The target is a bacterial MoaD/ThiS family protein.

Target sequence: MPLLVKLSTTLRKQVPDYDPNAGLEVEFLPGESAEGLIHRLGLDPARIKIIMVNGRSAALEQGLKDGDRVGLFPPVGGG

Starting nanobody, numbered sequentially along the chain: QVQLVESGGGLVQAGGSLRLSCAASGYTDGLSMMGWFRQAPGKEREGVAAMLSGDDKPLYADSVKGRFTISRDKGKNTVYLQMDSLKPEDTATYYCAAEHGVTIGRNYIQWGQGTQVTVSS

Co-folded model of the target and the binder:
């Protein structure tokens, strides 16, 4: 099952073909953490303030599971 | 475009070993992942092992840890899957995959044509 990745407004600008209704379908890699996913997407973890996995706040080290829904949110301001 | 060429599949008895190879060519700059997936008849494709760009720690499915080893030949954009202690449950078509990051555009993942691995009891 692919992961479903949803990006907030400012992060969407880094993804040329992002569709906010569909999000990103990304192949699941067993054993991958949220940080690994962020790097694999070509995004910078330092620019991501909040990670949500299945509607719950998660750390960078959070292990992902097949079919997880992942939300990525940038800092509110400054930083 | 990335082109992927797989080899090394075959028929082997349970407990045996096989080594799969996948050579990437074409536009290999900016790859974020190379890895192996498999699909048995009537089942969904599942990830087996992967190497991420910039991280030397391989990822493995729990079902293959300790038996399979993914490795990479840095000079040739080639990844290998050493499969030891093979079980009938490992029977599947094995696909090489390569992925670019989403910031560089479309077609984030490319697939090889697949190689058959059959493990007899």
């Amino acid at each position: 099952m692919p992961l479903l990745v949803k990006l907030s407004t400012t992060l969407r600008k880094q993804v040329p073909d992002y569709d906010p209704n569909a999000g990103l379908e990304v192949e699941f890699l067993p054993g991958e953490s949220a940080e690994g996913l962020i790097h694999r997407l070509g995004l910078d973890p330092a620019r991501i303030k909040i990670i949500m996995v299945n509607g719950r706040s998660a750390a960078l080290e959070q292990g992902l599971k097949d079919g997880d829904r992942v939300g990525l949110f940038p800092p509110v301001g400054g930083g | 475009q990335v082109q992927l060429v797989e080899s090394g599949g075959g028929l082997v008895q349970a407990g045996g070993s096989l080594r799969l190879s996948c050579a990437a060519s074409g536009y290999t700059d900016g790859l974020s992942m190379m890895g192996w997936f498999r699909q048995a008849p009537g089942k969904e494709r599942e990830g087996v092992a992967a190497m991420l760009s910039g991280d030397d720690k391989p990822l493995y499915a729990d079902s293959v840890k300790g038996r399979f080893t993914i490795s990479r030949d840095k000079g040739k954009n080639t990844v290998y899957l050493q499969m030891d202690s093979l079980k009938p449950e490992d029977t599947a078509t094995y696909y090489c995959a390569a992925e670019h990051g989403v910031t560089i555009g479309r077609n984030y993942i490319q697939w090889g044509q697949g190689t058959q691995v059959t493990v007899s009891s």

All structures here are computed, and each outcome is a predicted change in binding rather than a measurement.

What does E99R do in the binder's CDR3, where E99 packs against the target's R40 and forms a salt bridge with it? The variant scores above the starting design and becomes the parent sequence. R99 still lies against R40, now with like charges close together. Elsewhere, binder N107 gains contact with target L24, while binder M33 leaves L29 and binder R106 loses its salt bridge with D17. These contacts do not readily explain the gain, though arginine may suit the nearby acidic target residue E27.

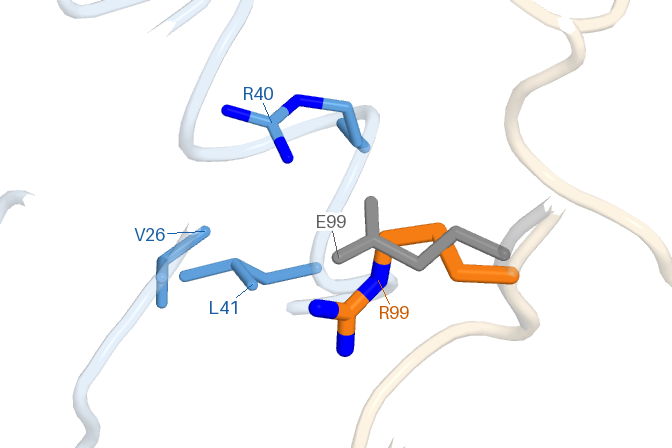
E99R beside target V26, R40 and L41, with the old side chain in gray, the new one in orange and target residues in blue. These views use one predicted model apiece and draw its polar contacts as dashes; the description keeps to bonds found in a majority of the models.

What happens with G101F and I104R together in CDR3, where G101 only grazes target R40, L41 and G42, and I104 has no steady contact? The pair scores above the parent sequence, and both substitutions are kept. F101 packs against the residues that glycine grazed, while R104 makes no lasting contact. Binder R99 also reaches target E27, and binder T103 reaches G42. The ring plausibly fills empty space at the end of the target helix, but neither substitution is tested alone.

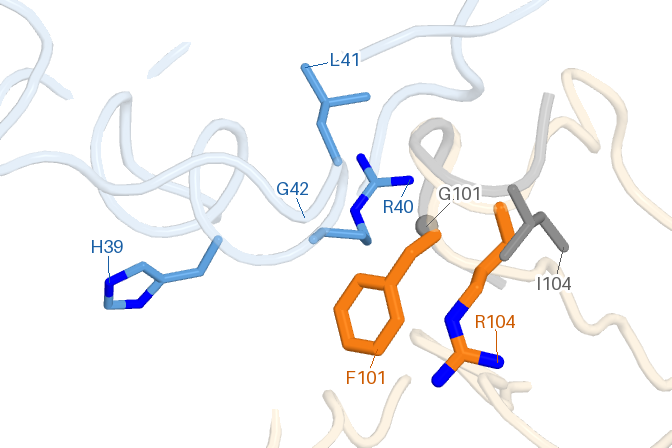
G101F and I104R, with target H39, R40, L41 and G42.

How does R106G fare, given that this CDR3 arginine now has no steady hold on the target? It scores far below the parent sequence, and the complex has no reliable predicted pose. No lost contact accounts for this. Glycine may make the loop too flexible, or the arginine may support its shape or offer a useful charge.

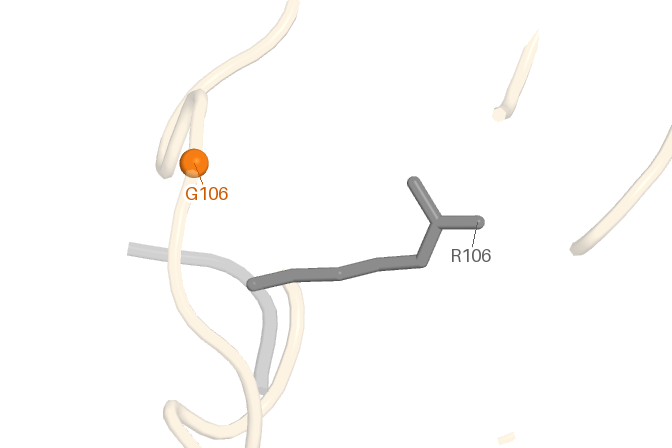
R106G overlaid on the parent's pose, with no target residue near enough to draw.

What comes of G54Y in CDR2, where the glycine makes no regular contact with the target? Scoring above the parent sequence, this substitution is carried forward. Y54 packs against G36 and H39 on the target helix. Because G36 has no side chain, it probably leaves a shallow surface on which a flat ring can rest, extending the interface.

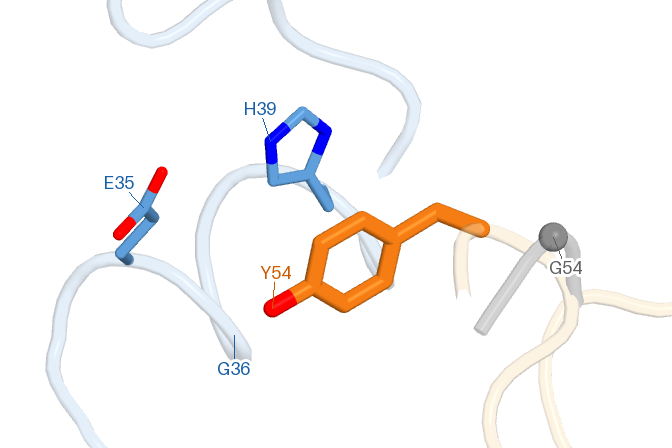
G54Y, with target E35, G36 and H39.

What is the effect of L59F, at a CDR2 leucine that lies against target L29 and E32? The result scores far below the parent sequence. F59 touches G31 and E32 but no longer L29. Binder Y54 also loses target G36, and binder T103 loses its backbone hydrogen bond to L41. The larger, rigid ring seems to fit poorly here, shifting the binder enough to disturb distant contacts.

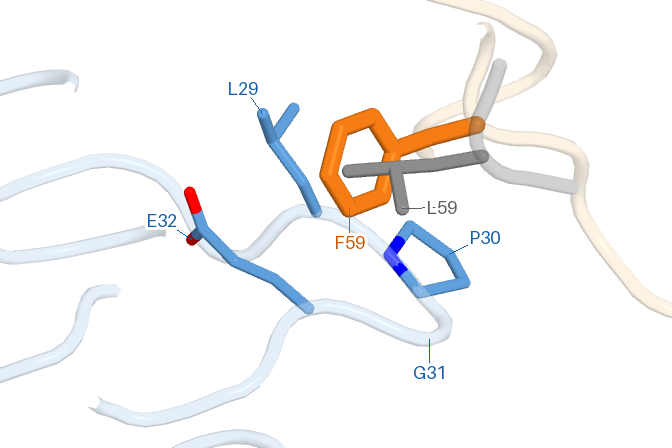
L59F, with target L29, P30, G31 and E32.

How does the design respond to T103N in CDR3, where threonine packs against target Q14 and G42 and makes a backbone hydrogen bond with L41? It scores far below the parent sequence. N103 merely brushes Q14 and P16, the hydrogen bond is gone, and binder N107 loses target L24. Threonine branches at its beta carbon, close to the backbone, and that shape may help position the loop in a way asparagine cannot.

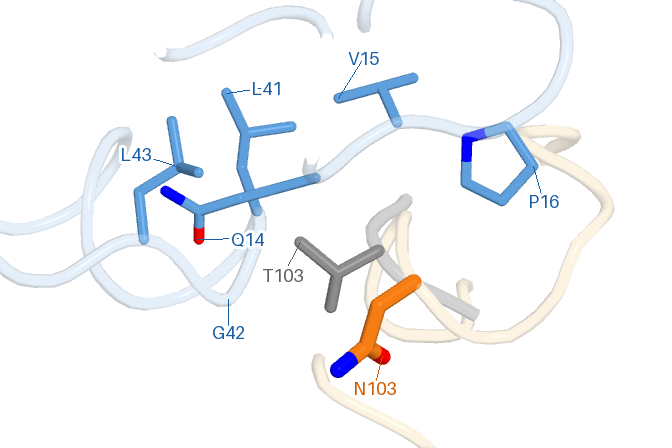
T103N, with target Q14, P16, L41 and G42 among the residues drawn.

What does A50P do at the base of CDR2, where alanine touches target L29? This variant scores far below the parent sequence, with no dependable placement on the target. Proline restricts the backbone and cannot donate a backbone hydrogen bond, so it may distort the binder strand that supports the contact with L29.

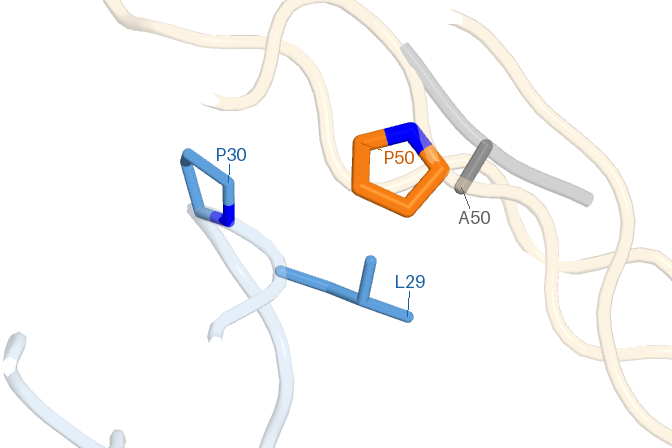
A50P overlaid on the parent's pose, with target L29 and P30.

What follows from L52K, when this CDR2 leucine rests against target G36 and R40? The lysine variant scores far below the parent sequence, and its pose is uncertain. A likely reason is that a charged group is costly in a spot suited to nonpolar packing, especially beside the positive R40.

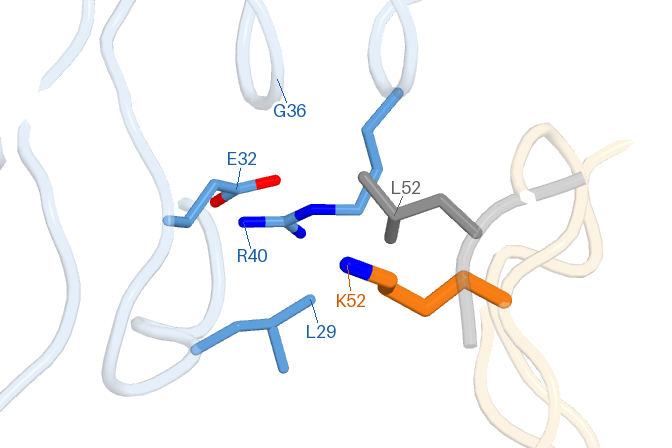
L52K, with target L29, E32, G36 and R40.

How does T103V fare at the CDR3 threonine that meets target Q14 and G42 and bonds to the backbone of L41? It scores below the parent sequence, though by less than T103N. V103 keeps the same packing and the backbone hydrogen bond. Valine shares threonine's branched shape, which may preserve the fit. The missing hydroxyl presumably matters, but the contacts do not show how.

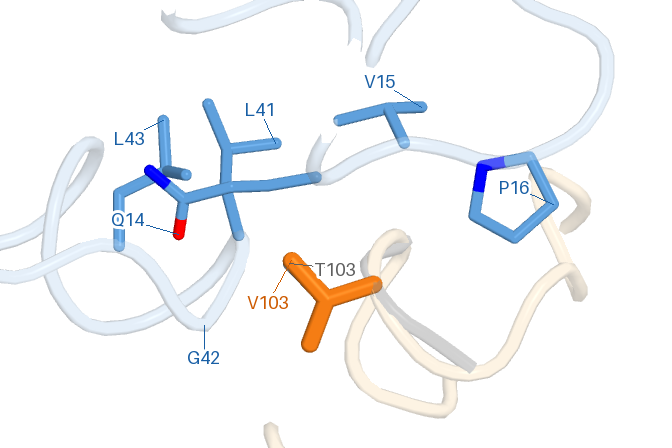
T103V, with target Q14, P16, L41 and G42 among the residues drawn.

What about T103R, replacing the same threonine beside target Q14, L41 and G42? The design scores far below the parent sequence. R103 makes only a glancing contact with P16, and the threonine's packing and backbone hydrogen bond disappear. Together with asparagine and valine, this suggests that the site needs a compact, beta-branched residue.

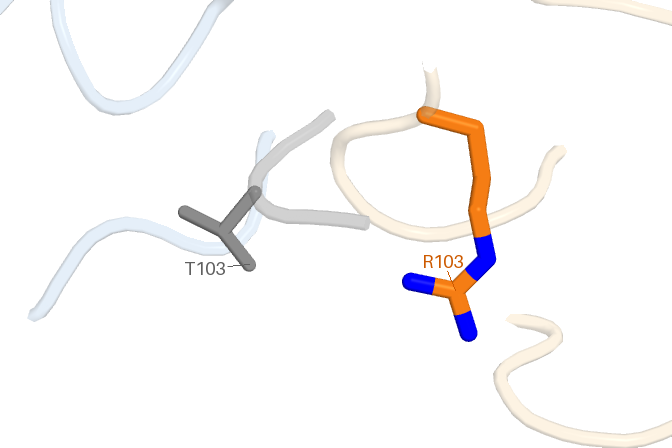
T103R with the old binder overlaid on the new pose, and no target residue near enough to draw.

What happens when L52D and L59Y are combined in CDR2, where L52 touches target G36 and R40, and L59 touches L29 and E32? Together they score far below the parent sequence and yield no trustworthy pose. Either could be responsible, since the pair repeats two features of earlier losses: a charge at binder position 52 and an aromatic ring at 59.

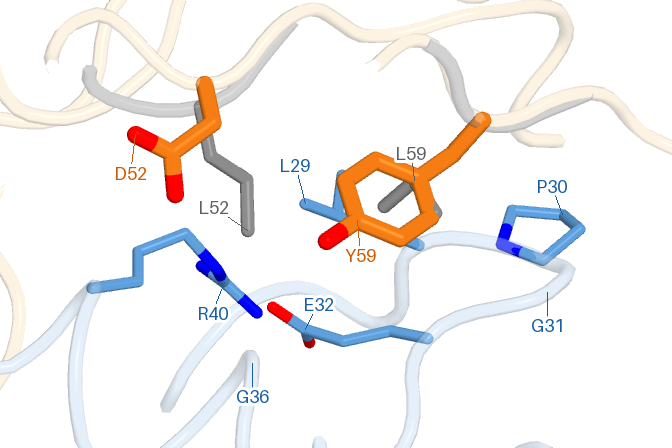
L52D and L59Y overlaid on the parent's pose, with target L29, E32, G36 and R40 among the residues drawn.

What is the effect of Y54F with T103V, where binder Y54 lies on target G36 and H39, and binder T103 meets Q14, L41 and G42? This combination scores below the parent sequence. Both new residues keep the contacts of those they replace. T103V alone gives a similar loss and could account for this one, so there is no clear evidence that the tyrosine hydroxyl is needed.

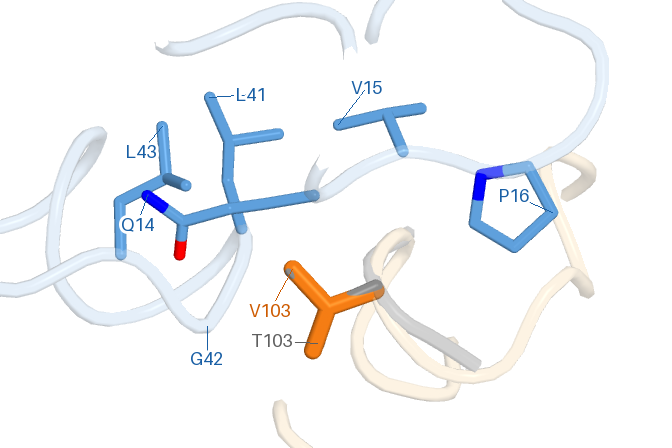
T103V, with target Q14, V15, P16, L41, G42 and L43.

How do M33I and Y54D fare together, when M33 in CDR1 spans target E27, L29 and R40, and Y54 in CDR2 covers G36 and H39? The pair scores far below the parent sequence, and the prediction settles on no convincing pose. Isoleucine may lack methionine's flexible reach, while aspartate removes the ring and puts a negative charge near target E35. The trial cannot separate these possibilities.

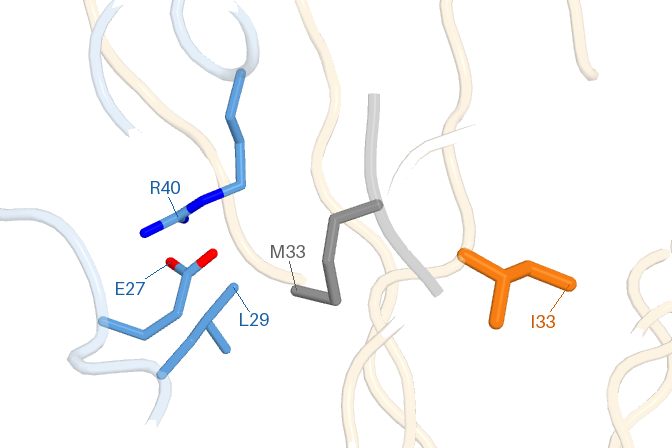
M33I overlaid on the parent's pose, with target E27, L29 and R40.

What comes of R99K with G105M in CDR3, where R99 now packs and forms a salt bridge with target E27, close to R40, and G105 just brushes P16? The variant scores far below the parent sequence, without a credible pose. Lysine keeps the charge but lacks arginine's flat, hydrogen-bonding guanidinium group, and methionine might alter the loop. Which matters more is unresolved.

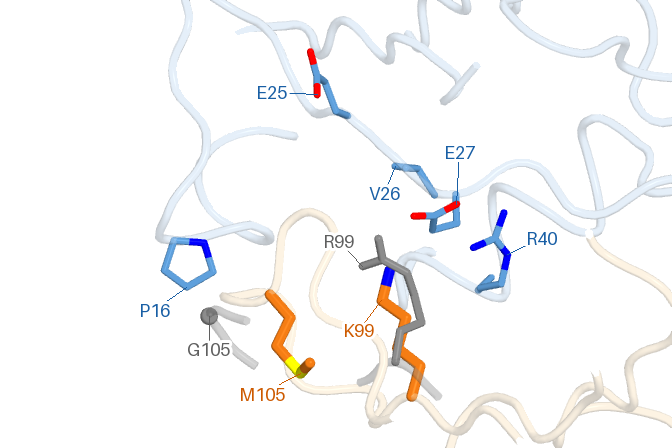
R99K and G105M, with target P16, E25, V26, E27 and R40.

What does G105H do on its own, at the CDR3 glycine that skims target P16? It scores above the parent sequence and is retained. H105 has no steady contact with the target, so the contacts leave the gain unexplained. Replacing glycine may limit the loop's flexibility. The result also shows that this position can accept a sizeable side chain.

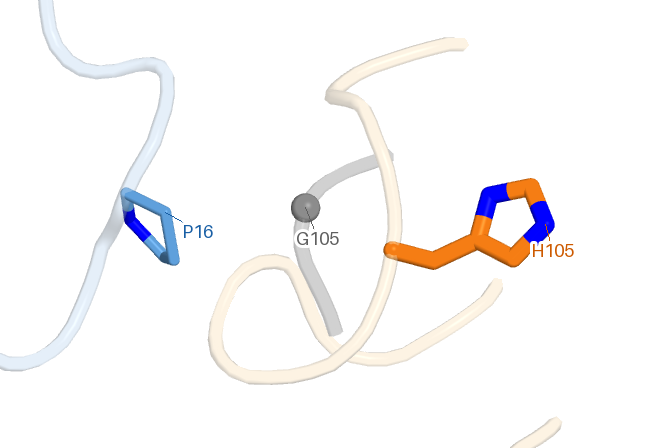
G105H, with target P16.

How does the design respond to Y54H, at the CDR2 tyrosine resting on target G36 and H39? It scores about level with the parent sequence, which keeps its tyrosine. H54 touches the same target residues, although binder L52 loses G36 and R40, and binder R99 no longer packs against R40. A smaller flat ring appears sufficient for this patch.

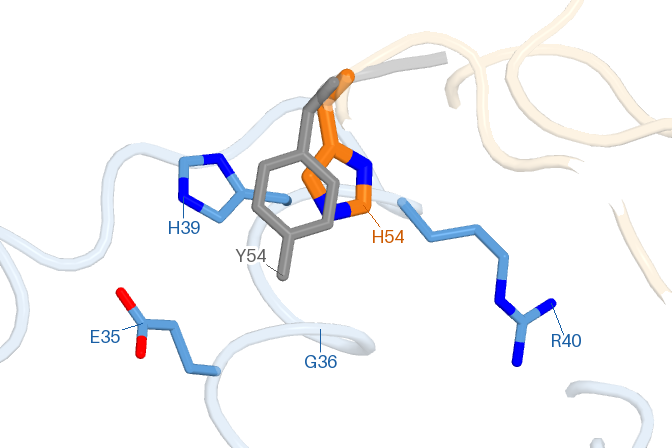
Y54H, with target E35, G36, H39 and R40.

What happens with Y54N and R106G, where Y54 in CDR2 packs against target G36 and H39, and R106 in CDR3 lightly touches D17? The two score far below the parent sequence, and the binder cannot be placed with confidence. R106G alone had the same effect on an earlier parent, so this trial says little about asparagine at position 54.

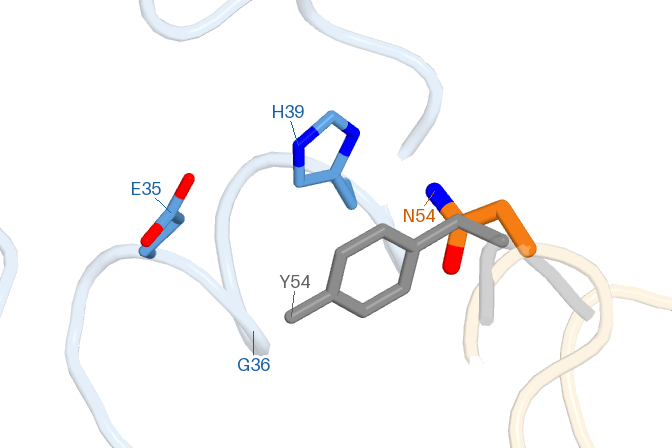
Y54N overlaid on the parent's pose, with target E35, G36 and H39.

What follows from S32K in CDR1, where serine packs against target R40 and hydrogen-bonds to its backbone? The substitution scores far below the parent sequence. K32 still touches R40 but makes no such bond. Binder Y54 gains target E35, while binder F101 loses R40 and L41, and binder R99 stops packing against E27. The long, positive side chain probably crowds a spot that suits a small hydroxyl, displacing CDR3.

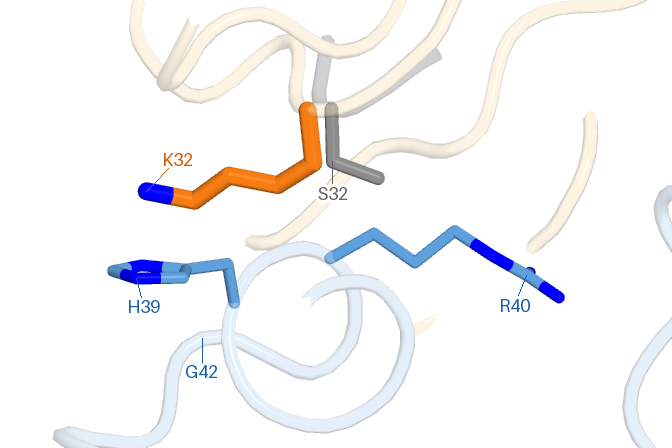
S32K, with target H39, R40 and G42.

What is the effect of N107L in CDR3, where asparagine touches target L24 and hydrogen-bonds to the backbone of E25? Here the design scores far below the parent sequence. L107 packs against D17 and L24, but the hydrogen bond is lost, and binder M33 and R99 both stop packing against target R40. Leucine is similar in size but has no polar side-chain group, so the bond to the target strand probably helps anchor the loop.

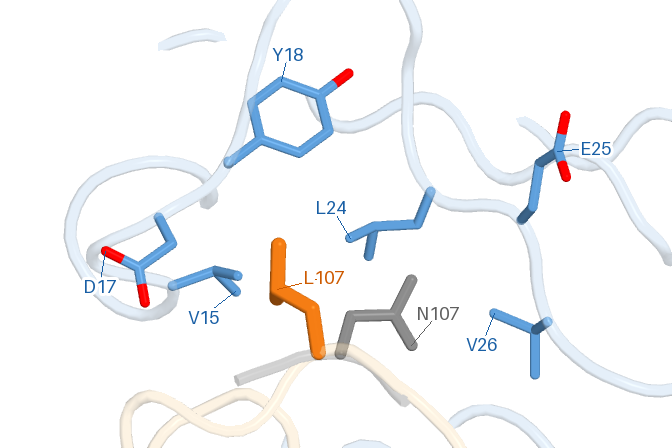
N107L, with target D17, L24 and E25 among the residues drawn.

The best design carries G54Y, E99R, G101F, I104R and G105H. It scores far above the starting nanobody, and its interface is predicted with confidence.

Its sequence is: QVQLVESGGGLVQAGGSLRLSCAASGYTDGLSMMGWFRQAPGKEREGVAAMLSYDDKPLYADSVKGRFTISRDKGKNTVYLQMDSLKPEDTATYYCAARHFVTRHRNYIQWGQGTQVTVSS

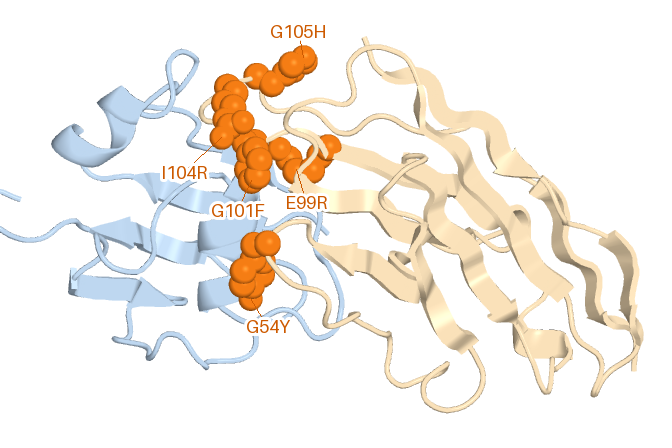
The final complex, with the target in pale blue, the binder in pale orange and side chains that differ from the start as orange spheres.

Against this target, the predictions favor a binder that wraps the helix from G36 to L41 and the loop residue G42 just beyond it. On the binder, that means a small hydrogen-bonding serine at 32, a nonpolar leucine at 52 and a flat ring at 54, where tyrosine and histidine score alike. Phenylalanine at 101 covers the end of the helix, although its benefit is seen only together with R104. Binder V102 and T103 bond to the backbone of target L41, and threonine is preferred at 103 over every alternative tried.

The other side of the predicted interface centers on target L29 and E27. Binder M33, F37, A50 and L59 gather around L29, while binder R99 pairs with E27 and binder N107 bonds to the backbone of target E25. Of these, F37 is never varied, and M33 changes only alongside another residue. The predictions also favor H105 and R106 over glycine in CDR3, even though they have little or no contact with the target.

The changes to avoid on the binder are lysine at 32, proline at 50, a charge at 52, an aromatic ring at 59, a long or unbranched polar residue at 103, glycine at 106, and a nonpolar replacement for the asparagine at 107. Overall, the models favor adding rings over uncovered parts of the target helix while preserving the close packing and hydrogen bonds already in place.